# Design review: an antibody Fv against a copper-binding protein

The target was a copper-binding protein from unclassified Candidatus Rokubacteria.

Target sequence: MVRPAAYEVRGEVVARAAPDLLLIRHQAVTALGMGAMEMMAVRGAPATLDAAHVSPGDRVRLAVRATGDEISLVWIERER

Starting Fv, with heavy (HC) and light (LC) chains each numbered sequentially: VH: QVQLVQSGAEVKKPGASVKVSCKASGYTSILSSINWMRQAPGQGLEWMGWISIGNGRTTYADKFQGRVTFTLDTSISTAYMELSRLRSDDTAVYYCARDGYSTRALAYWGQGTLVTVSS VL: DVVMTQSPLSLPVTLGQPASISCRSSQSLLSSSGLTYIHWYLQKPGQSPQLLIYLISYRFSGVPDRFSGSGSGTDFTLKISRVEAEDVGVYYCMQAPQKPYTFGQGTKLEIK

Folding the sequences together gives this model.
């Protein structure tokens, strides 16, 4: 089975709403037709989110994939 | 910014169908859905369902199942809602709105399309 | 279907005074995901609804900080710390854990 494409997004962490859920206010992503400053809810493994050491206000770069009616994390890293 | 521009007002007779368009300008996201709502004169808002931009899957509120069809033409960034077998209580302003990437919040709304069903 | 009950349905407010709108759901809105999909919209006279608050308490882009949301379980509140003339309109809460998504009846805010 071909896996869904992953898309790179940059943005600011708004909150970690649950152990496996991150809220991001993202920058524009022209290839996806996404305007800047929209909120995105990203589902990720708790261990992955823990290891990223992100806090509200942090700038992040992440790869995401559509999974059903959710957006799933592929990878995330804090910028600066 | 994202804008959703809907087609103009329609006057229909009972039993007819109506097809309302919703064109996104600025951008469209394959990670979101177009939702359809209506608002009868002087009444509140009613959700009709949504269509996923990325894969075209639809969900219809049970009340409209069998009478409504949502479609997409991604080449022109346009979503459509077709409601068939119209009756007078289908008179309403119909709205499209784009949700915000799995938050299910309706972040951007079209201007609305008045559909009047009268004999 | 989840019924969303707003109160009050009519809310006359003096300019500069606070306002509070309640929204109660017929069942818990906590989803298995841990998110509570409660959103608030304002429909100004003659306009389309606009998003104010999403996921209980997060302000949408451009929404003034005098608007705030709170709540849990079945009880949710939208507050305006100091009402301005531009706040006139009908406020709706919406639940989205369960399909069909449903709105409250609306609260008409007017300046006295």
């Amino acid at each position: 089975m071909v896996r869904p494409a992953a898309y790179e997004v940059r943005g600011e962490v708004v909150a970690r709403a649950a152990p496996d859920l991150l809220l991001i206010r993202h920058q524009a992503v022209t290839a996806l037709g996404m305007g800047a400053m929209e909120m995105m809810a990203v589902r990720g493994a708790p261990a992955t989110l823990d290891a990223a050491h992100v806090s509200p206000g942090d700038r992040v770069r992440l790869a995401v994939r559509a999974t059903g009616d959710e957006i799933s994390l592929v990878w995330i890293e804090r910028e600066r | 910014q994202v804008q959703l521009v809907q087609s103009g007002a329609e006057v229909k007779k009972p039993g007819a169908s109506v097809k309302v368009s919703c064109k996104a300008s600025g951008y469209t996201s394959i990670l979101s859905s177009i939702n359809w709502m209506r608002q009868a004169p002087g009444q509140g808002l009613e959700w009709m369902g949504w269509i996923s931009i990325g894969n075209g899957r639809t969900t219809y509120a049970d009340k409209f199942q069998g009478r409504v069809t949502f479609t997409l033409d991604t080449s022109i960034s346009t979503a459509y809602m077709e409601l068939s077998r119209l009756r007078s209580d289908d008179t309403a302003v119909y709205y499209c709105a784009r949700d915000g990437y799995s938050t299910r919040a309706l972040a951007y709304w079209g201007q609305g399309t008045l559909v009047t069903v009268s004999s | 279907d989840v019924v969303m009950t707003q109160s009050p349905l009519s809310l006359p407010v003096t300019l500069g005074q606070p306002a509070s709108i309640s929204c109660r759901s017929s069942q818990s809105l906590l989803s298995s995901s841990g998110l509570t999909y409660i959103h608030w919209y304002l429909q100004k006279p003659g306009q389309s609804p606009q998003l104010l608050i999403y996921l209980i308490s997060y302000r949408f882009s451009g929404v003034p900080d005098r608007f705030s949301g709170s709540g849990s379980g079945t009880d949710f509140t939208l507050k305006i710390s100091r009402v301005e003339a531009e706040d006139v309109g009908v406020y709706y809460c919406m639940q989205a854990p369960q399909k069909p998504y449903t709105f409250g009846q609306g609260t008409k805010l007017e300046i006295k």

All structures and binding effects described here came from computation rather than measurement.

Variant 1. HC L31F left predicted binding about the same. In CDR-H1, leucine had rested against target Ile71, and the larger phenylalanine also reached Tyr7, Val64 and Ala66. Losses elsewhere, including the backbone hydrogen bond between HC Thr28 and target Gly33, may have offset that gain. The starting design remained the incumbent.

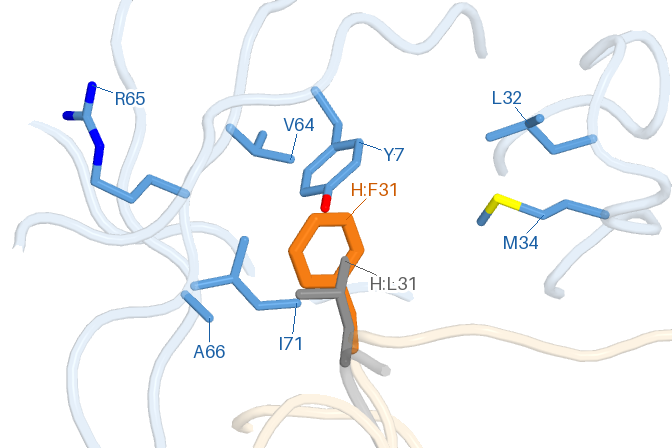
HC L31F, with the old side chain gray, the new one orange, and target residues including Tyr7, Val64 and Ile71 blue. Dashes in these pictures mark polar contacts in a single prediction; the text goes by what most predictions agree on, which may be fewer bonds.

Variant 2. HC Y108H came out level in the prediction. At the end of CDR-H3, histidine lay against target Glu38 and hydrogen-bonded to it just as tyrosine had, suggesting that either polar ring could serve.

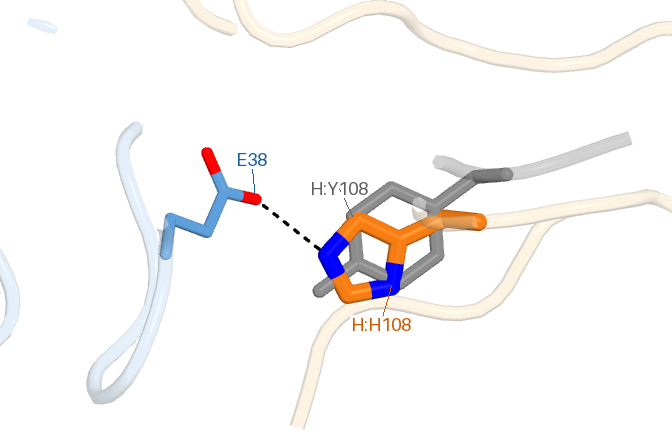
HC Y108H beside target Glu38.

Variant 3. Pairing HC N55S with HC G100N made little difference to predicted binding. Neither residue at CDR-H2 position 55 engaged the target consistently. In CDR-H3, Asn100 added a hydrogen bond to the backbone of target Met39, without evident benefit.

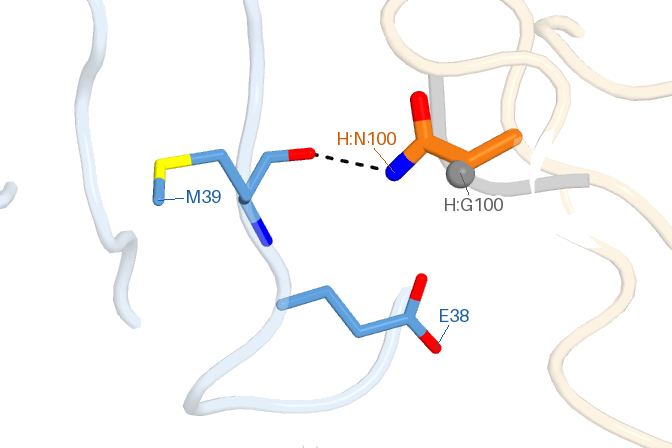
HC G100N near target Glu38 and Met39.

Variant 4. HC D99Y was predicted neither to improve nor to impair binding. This CDR-H3 position had no lasting target contact as aspartate or tyrosine, which may explain why exchanging a charge for a ring mattered so little.

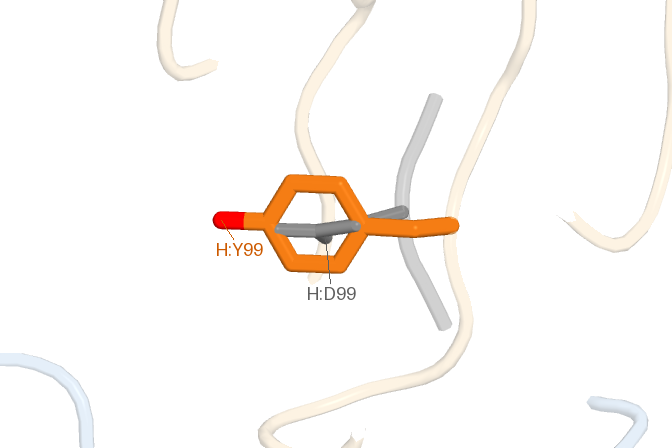
HC D99Y, with no target residue near enough to draw.

Variant 5. With HC G100Y and Y101H, predicted binding held steady. HC Tyr100 reached target Glu38 and Met39, which glycine had not. HC His101 retained tyrosine's contacts with target His26, Met34 and Met40, lost Ile71, and hydrogen-bonded to Glu38 and the Ala41 backbone. Meanwhile HC Tyr27 and Thr103 lost their packing, possibly cancelling the gains.

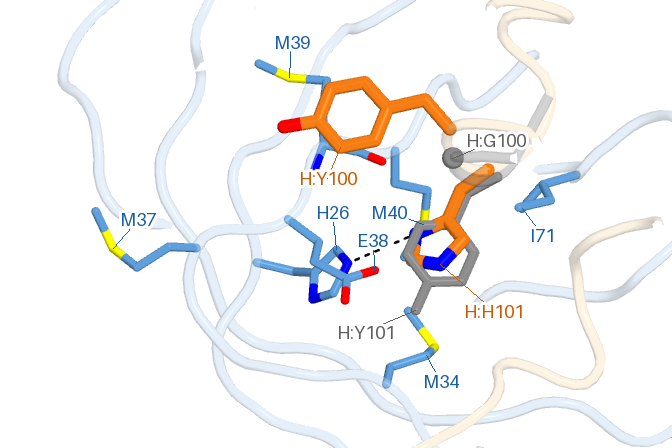
HC G100Y and Y101H among target His26, Met34, Glu38, Met39 and Met40.

Variant 6. HC S102Y with T103L roughly tied the incumbent in the prediction. HC Tyr102 exchanged serine's hydrogen bond to the target Ala41 backbone for packing along Asp69, Glu70 and Ile71. HC Leu103 kept threonine's contact with target Met39 and added Met37. The Fv moved and shed CDR-H1 contacts, so the added bulk seemed only to redistribute the interface.

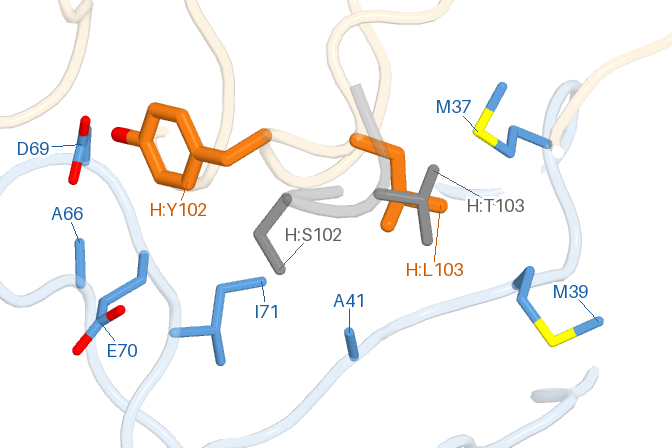
HC S102Y and T103L with target Met37, Met39, Ala41 and Asp69 through Ile71.

Variant 7. HC Y27A had no clear effect on predicted binding. The CDR-H1 tyrosine had covered target loop residues Met34 and Gly35, whereas alanine only grazed Gly33 and Met34. The ring appeared dispensable.

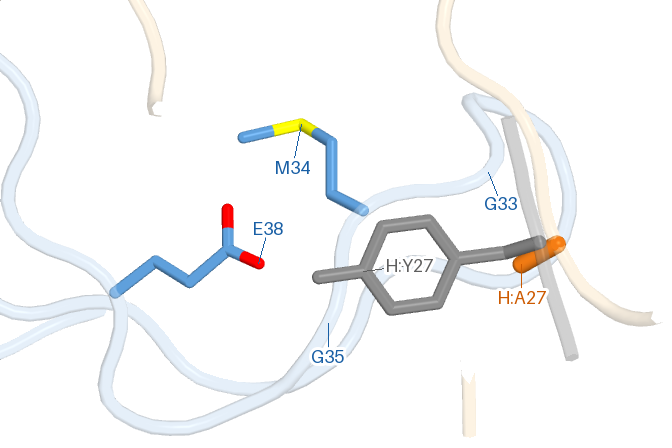
HC Y27A beside target Gly33, Met34 and Gly35.

Variant 8. HC I30W and Y108H, combined with LC L35Y and Y58F, left the prediction essentially unchanged. As the Fv repositioned, HC Trp30 met target Arg3 and Pro4 instead of Leu32, and HC His108 lost target Glu38. LC Tyr35 stayed on target Leu21, while LC Phe58 traded target Val14 for Ala17. The new rings mostly kept or swapped partners.

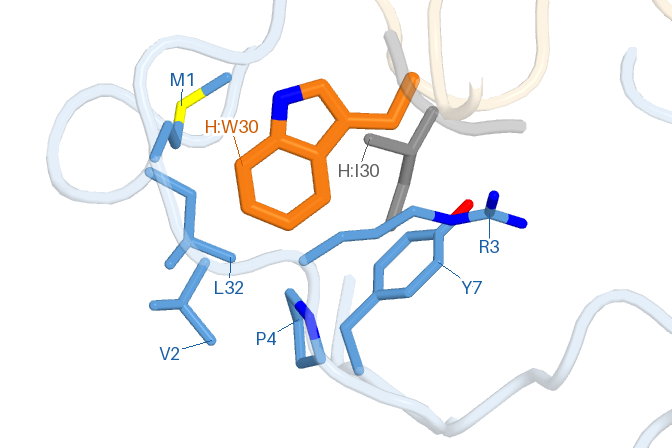
HC I30W with target Arg3, Pro4, Tyr7 and Leu32.

Variant 9. After HC I30Y, predicted binding was much as before. Tyrosine gave up isoleucine's contact with target Leu32 and lay against Arg3 and Tyr7. As with tryptophan, reaching toward the target's N-terminus brought no apparent advantage.

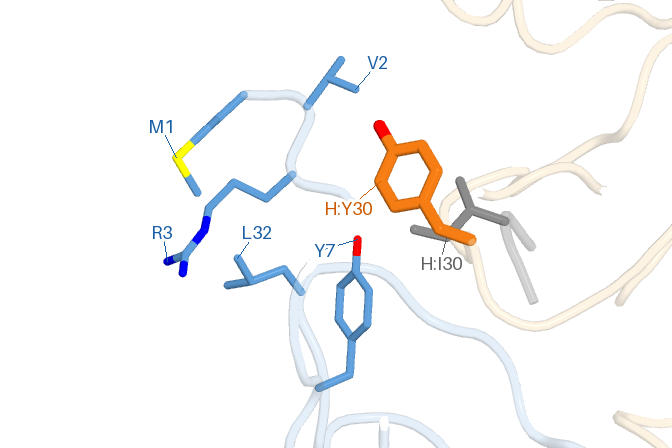
HC I30Y with target Arg3, Tyr7 and Leu32.

Variant 10. HC Y27T was neutral in the prediction. Threonine lost the ring's packing against target Met34 and Gly35 and merely brushed Gly33, again suggesting that this position contributed little.

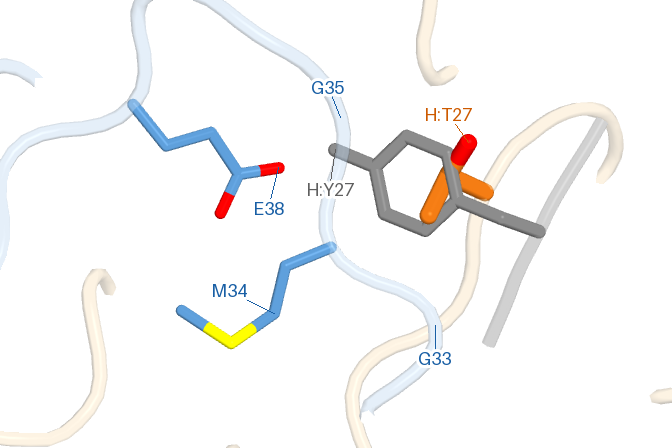
HC Y27T near target Gly33, Met34 and Gly35.

Variant 11. HC I30P and T103I, combined with LC G34A and L35P, came out ahead in the prediction. HC Pro30 met target Tyr7 in place of Leu32, and HC Ile103 kept target Met39. In CDR-L1, Ala34 newly skimmed target Arg43, and Pro35 kept target Leu21. The Fv resettled, bringing HC Leu31 onto target Tyr7 and Val64 and HC Trp50 onto target Asp69, while HC Tyr27 and Thr28 lost contacts. The prolines may have restrained their loops, and isoleucine may have suited the hydrophobic methionine, but no mutation was isolated. This variant became the incumbent.

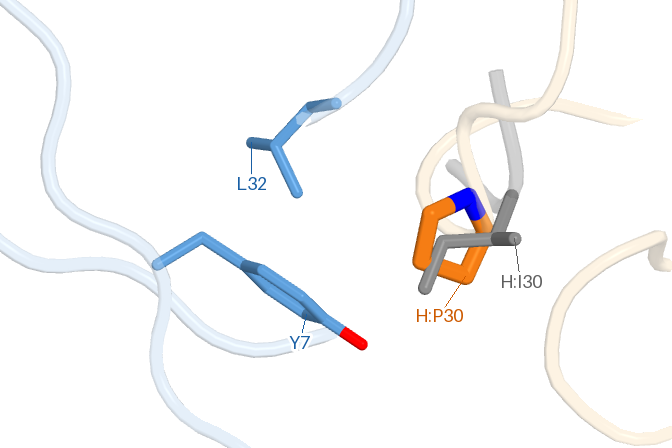
HC I30P with target Tyr7 and Leu32.

Variant 12. LC Y37F left predicted binding about level with the new incumbent and was not kept. The CDR-L1 tyrosine had only glanced against target Arg43, and phenylalanine made no consistent contact, so the hydroxyl seemed unimportant in this arrangement.

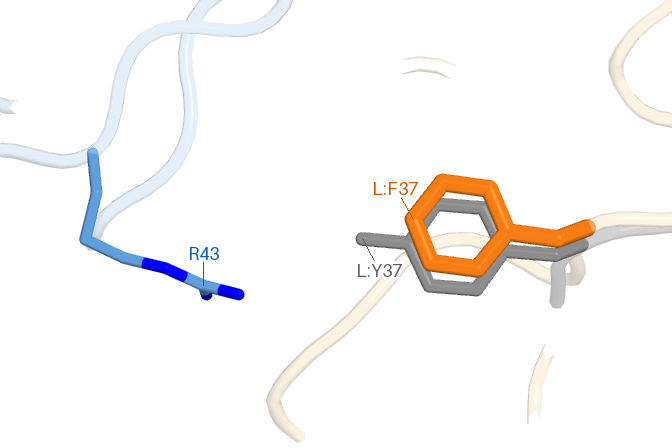
LC Y37F near target Arg43.

Variant 13. HC Y101I and Y108A, together with LC Y54F and Y58F, were predicted to impair binding and were dropped. HC Tyr101 had contacted target His26, Met34, Glu38 and Met40, with a backbone hydrogen bond to Ala41. Isoleucine held none of these as the Fv moved, and HC Ala108 lost target Glu38. Both LC phenylalanines preserved their packing, making the HC losses the likelier cause, though they were not separated.

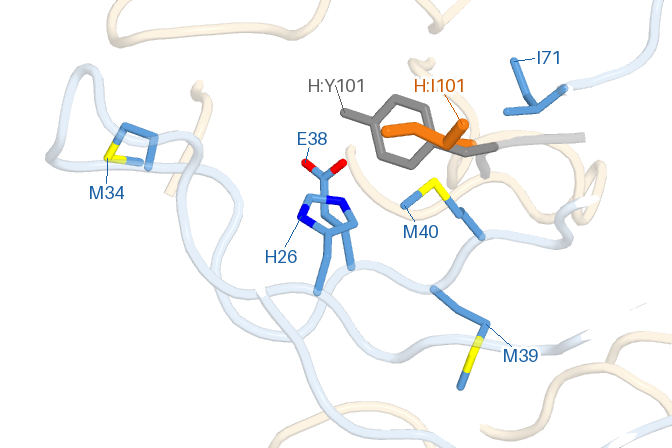
HC Y101I with target His26, Met34, Glu38 and Met40.

Variant 14. With HC S102V, predicted binding was weaker, and the incumbent stood. Serine had fitted against target Ala41, Glu70 and Ile71, but valine scarcely reached Ala41 and Ile71. Since tyrosine had been tolerated in variant 6, branching near the backbone or the absence of a hydroxyl seemed a likelier problem than size alone.

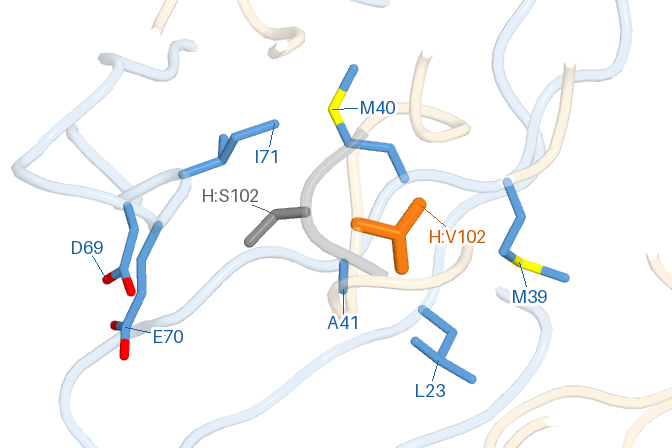
HC S102V among target Ala41, Glu70 and Ile71.

Variant 15. HC G100N with S102G was predicted to boost binding, and both were carried forward. HC Asn100 gained a faint contact with target Met39, while HC Gly102 replaced serine's packing with light touches on target Ala41, Asp69 and Ile71. Elsewhere, LC Tyr37 hydrogen-bonded to target Arg43 and HC Trp50 reached target Gly68. Glycine may have let CDR-H3 settle, and its lack of a hydroxyl pointed to branching as valine's problem. G100N had appeared in neutral variant 3, but the different background left the credit unresolved.

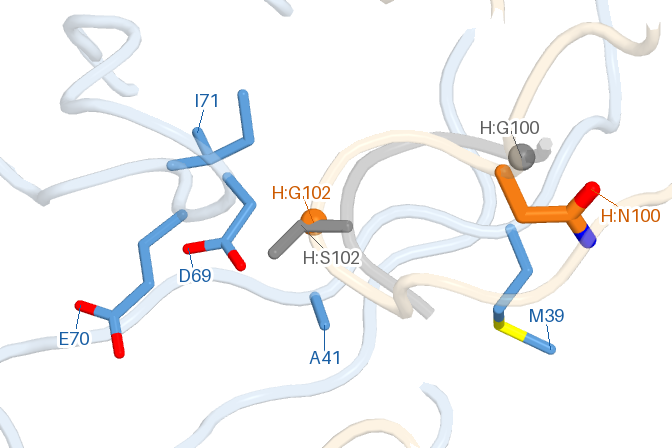
HC G100N and S102G with target Met39, Ala41, Asp69 and Ile71.

Variant 16. HC L31F plus D99Y gave stronger predicted binding and became the incumbent. HC Phe31 kept leucine's contacts with target Tyr7, Met34, Val64, Ala66 and Ile71 and added Leu32 and Arg65, plausibly filling this largely hydrophobic patch better. HC Tyr99 just reached target Asp69, where aspartate had made no stable contact. The Fv shifted, and HC Tyr101 met target Ala66 and hydrogen-bonded to the Gly68 backbone, while HC Arg98 lost its salt bridge to target Glu38. Each mutation had been neutral alone in the starting design, so the gain apparently required their pairing, the intervening mutations, or both.

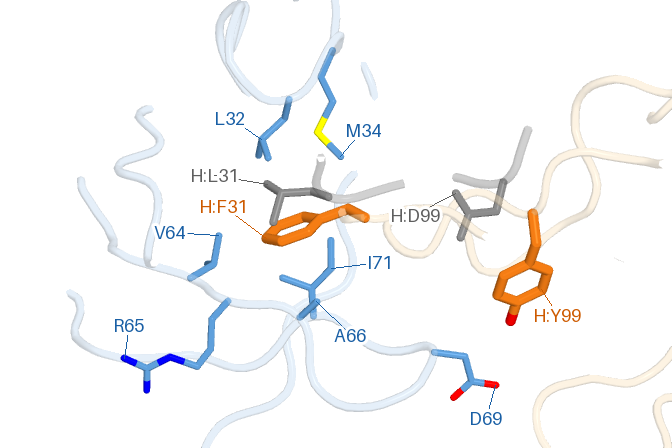
HC L31F and D99Y with target Leu32, Val64, Arg65, Asp69 and Ile71.

Variant 17. LC P35S was predicted to improve binding and was retained. Proline had by then only skirted target Ala18, Asp20 and Arg43, whereas serine hydrogen-bonded to Arg43. LC Pro97 also gained contact with target Glu70. A small polar side chain probably suited this charged neighborhood better.

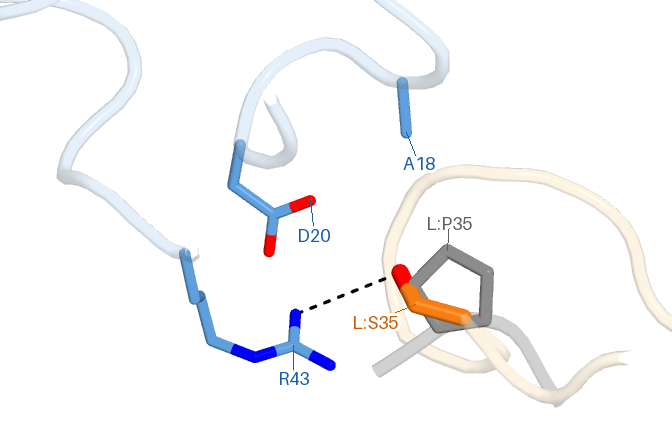
LC P35S with target Ala18, Asp20 and Arg43.

Variant 17 was the best overall and came out far ahead of the start in the prediction, with a confidently modelled interface. It carried HC I30P, L31F, D99Y, G100N, S102G and T103I, with LC G34A and L35S.

Final sequence: VH: QVQLVQSGAEVKKPGASVKVSCKASGYTSPFSSINWMRQAPGQGLEWMGWISIGNGRTTYADKFQGRVTFTLDTSISTAYMELSRLRSDDTAVYYCARYNYGIRALAYWGQGTLVTVSS VL: DVVMTQSPLSLPVTLGQPASISCRSSQSLLSSSASTYIHWYLQKPGQSPQLLIYLISYRFSGVPDRFSGSGSGTDFTLKISRVEAEDVGVYYCMQAPQKPYTFGQGTKLEIK

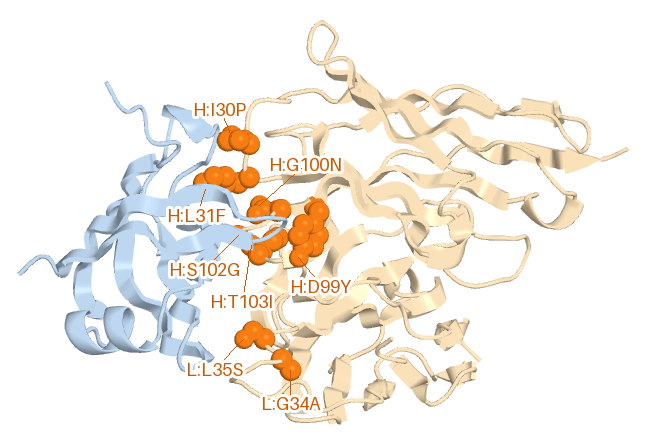
The final complex, with the target pale blue, the binder pale orange and side chains differing from the start as orange spheres.

The predictions favored hydrophobic cover for the target patch around Tyr7, Leu32, Val64 and Ile71, supplied by aromatic HC Phe31 with Pro30 beside it. In CDR-H3 they favored a polar ring at HC 101 against target Ala66 and Gly68 through Ile71, and glycine at HC 102, bonded backbone to backbone with target Ala41. Nonpolar surfaces from HC Ile103, LC Tyr54 and LC Tyr58 met target Met39.

The target's charged residues took polar partners in the model. LC Ser35 hydrogen-bonded to target Arg43, the only gain traced to a single mutation. HC Arg104 formed a salt bridge with target Glu70 despite lying near the like charge of Arg43, and LC Lys99 and LC Tyr101 engaged target Asp69, though these positions were never varied.

The predictions argued against valine at HC 102 and probably against removing the rings at HC 101 and 108 together. Large aromatics at HC 30 offered nothing evident, the ring at HC 27 was expendable, and extra contacts alone often failed to strengthen predicted binding.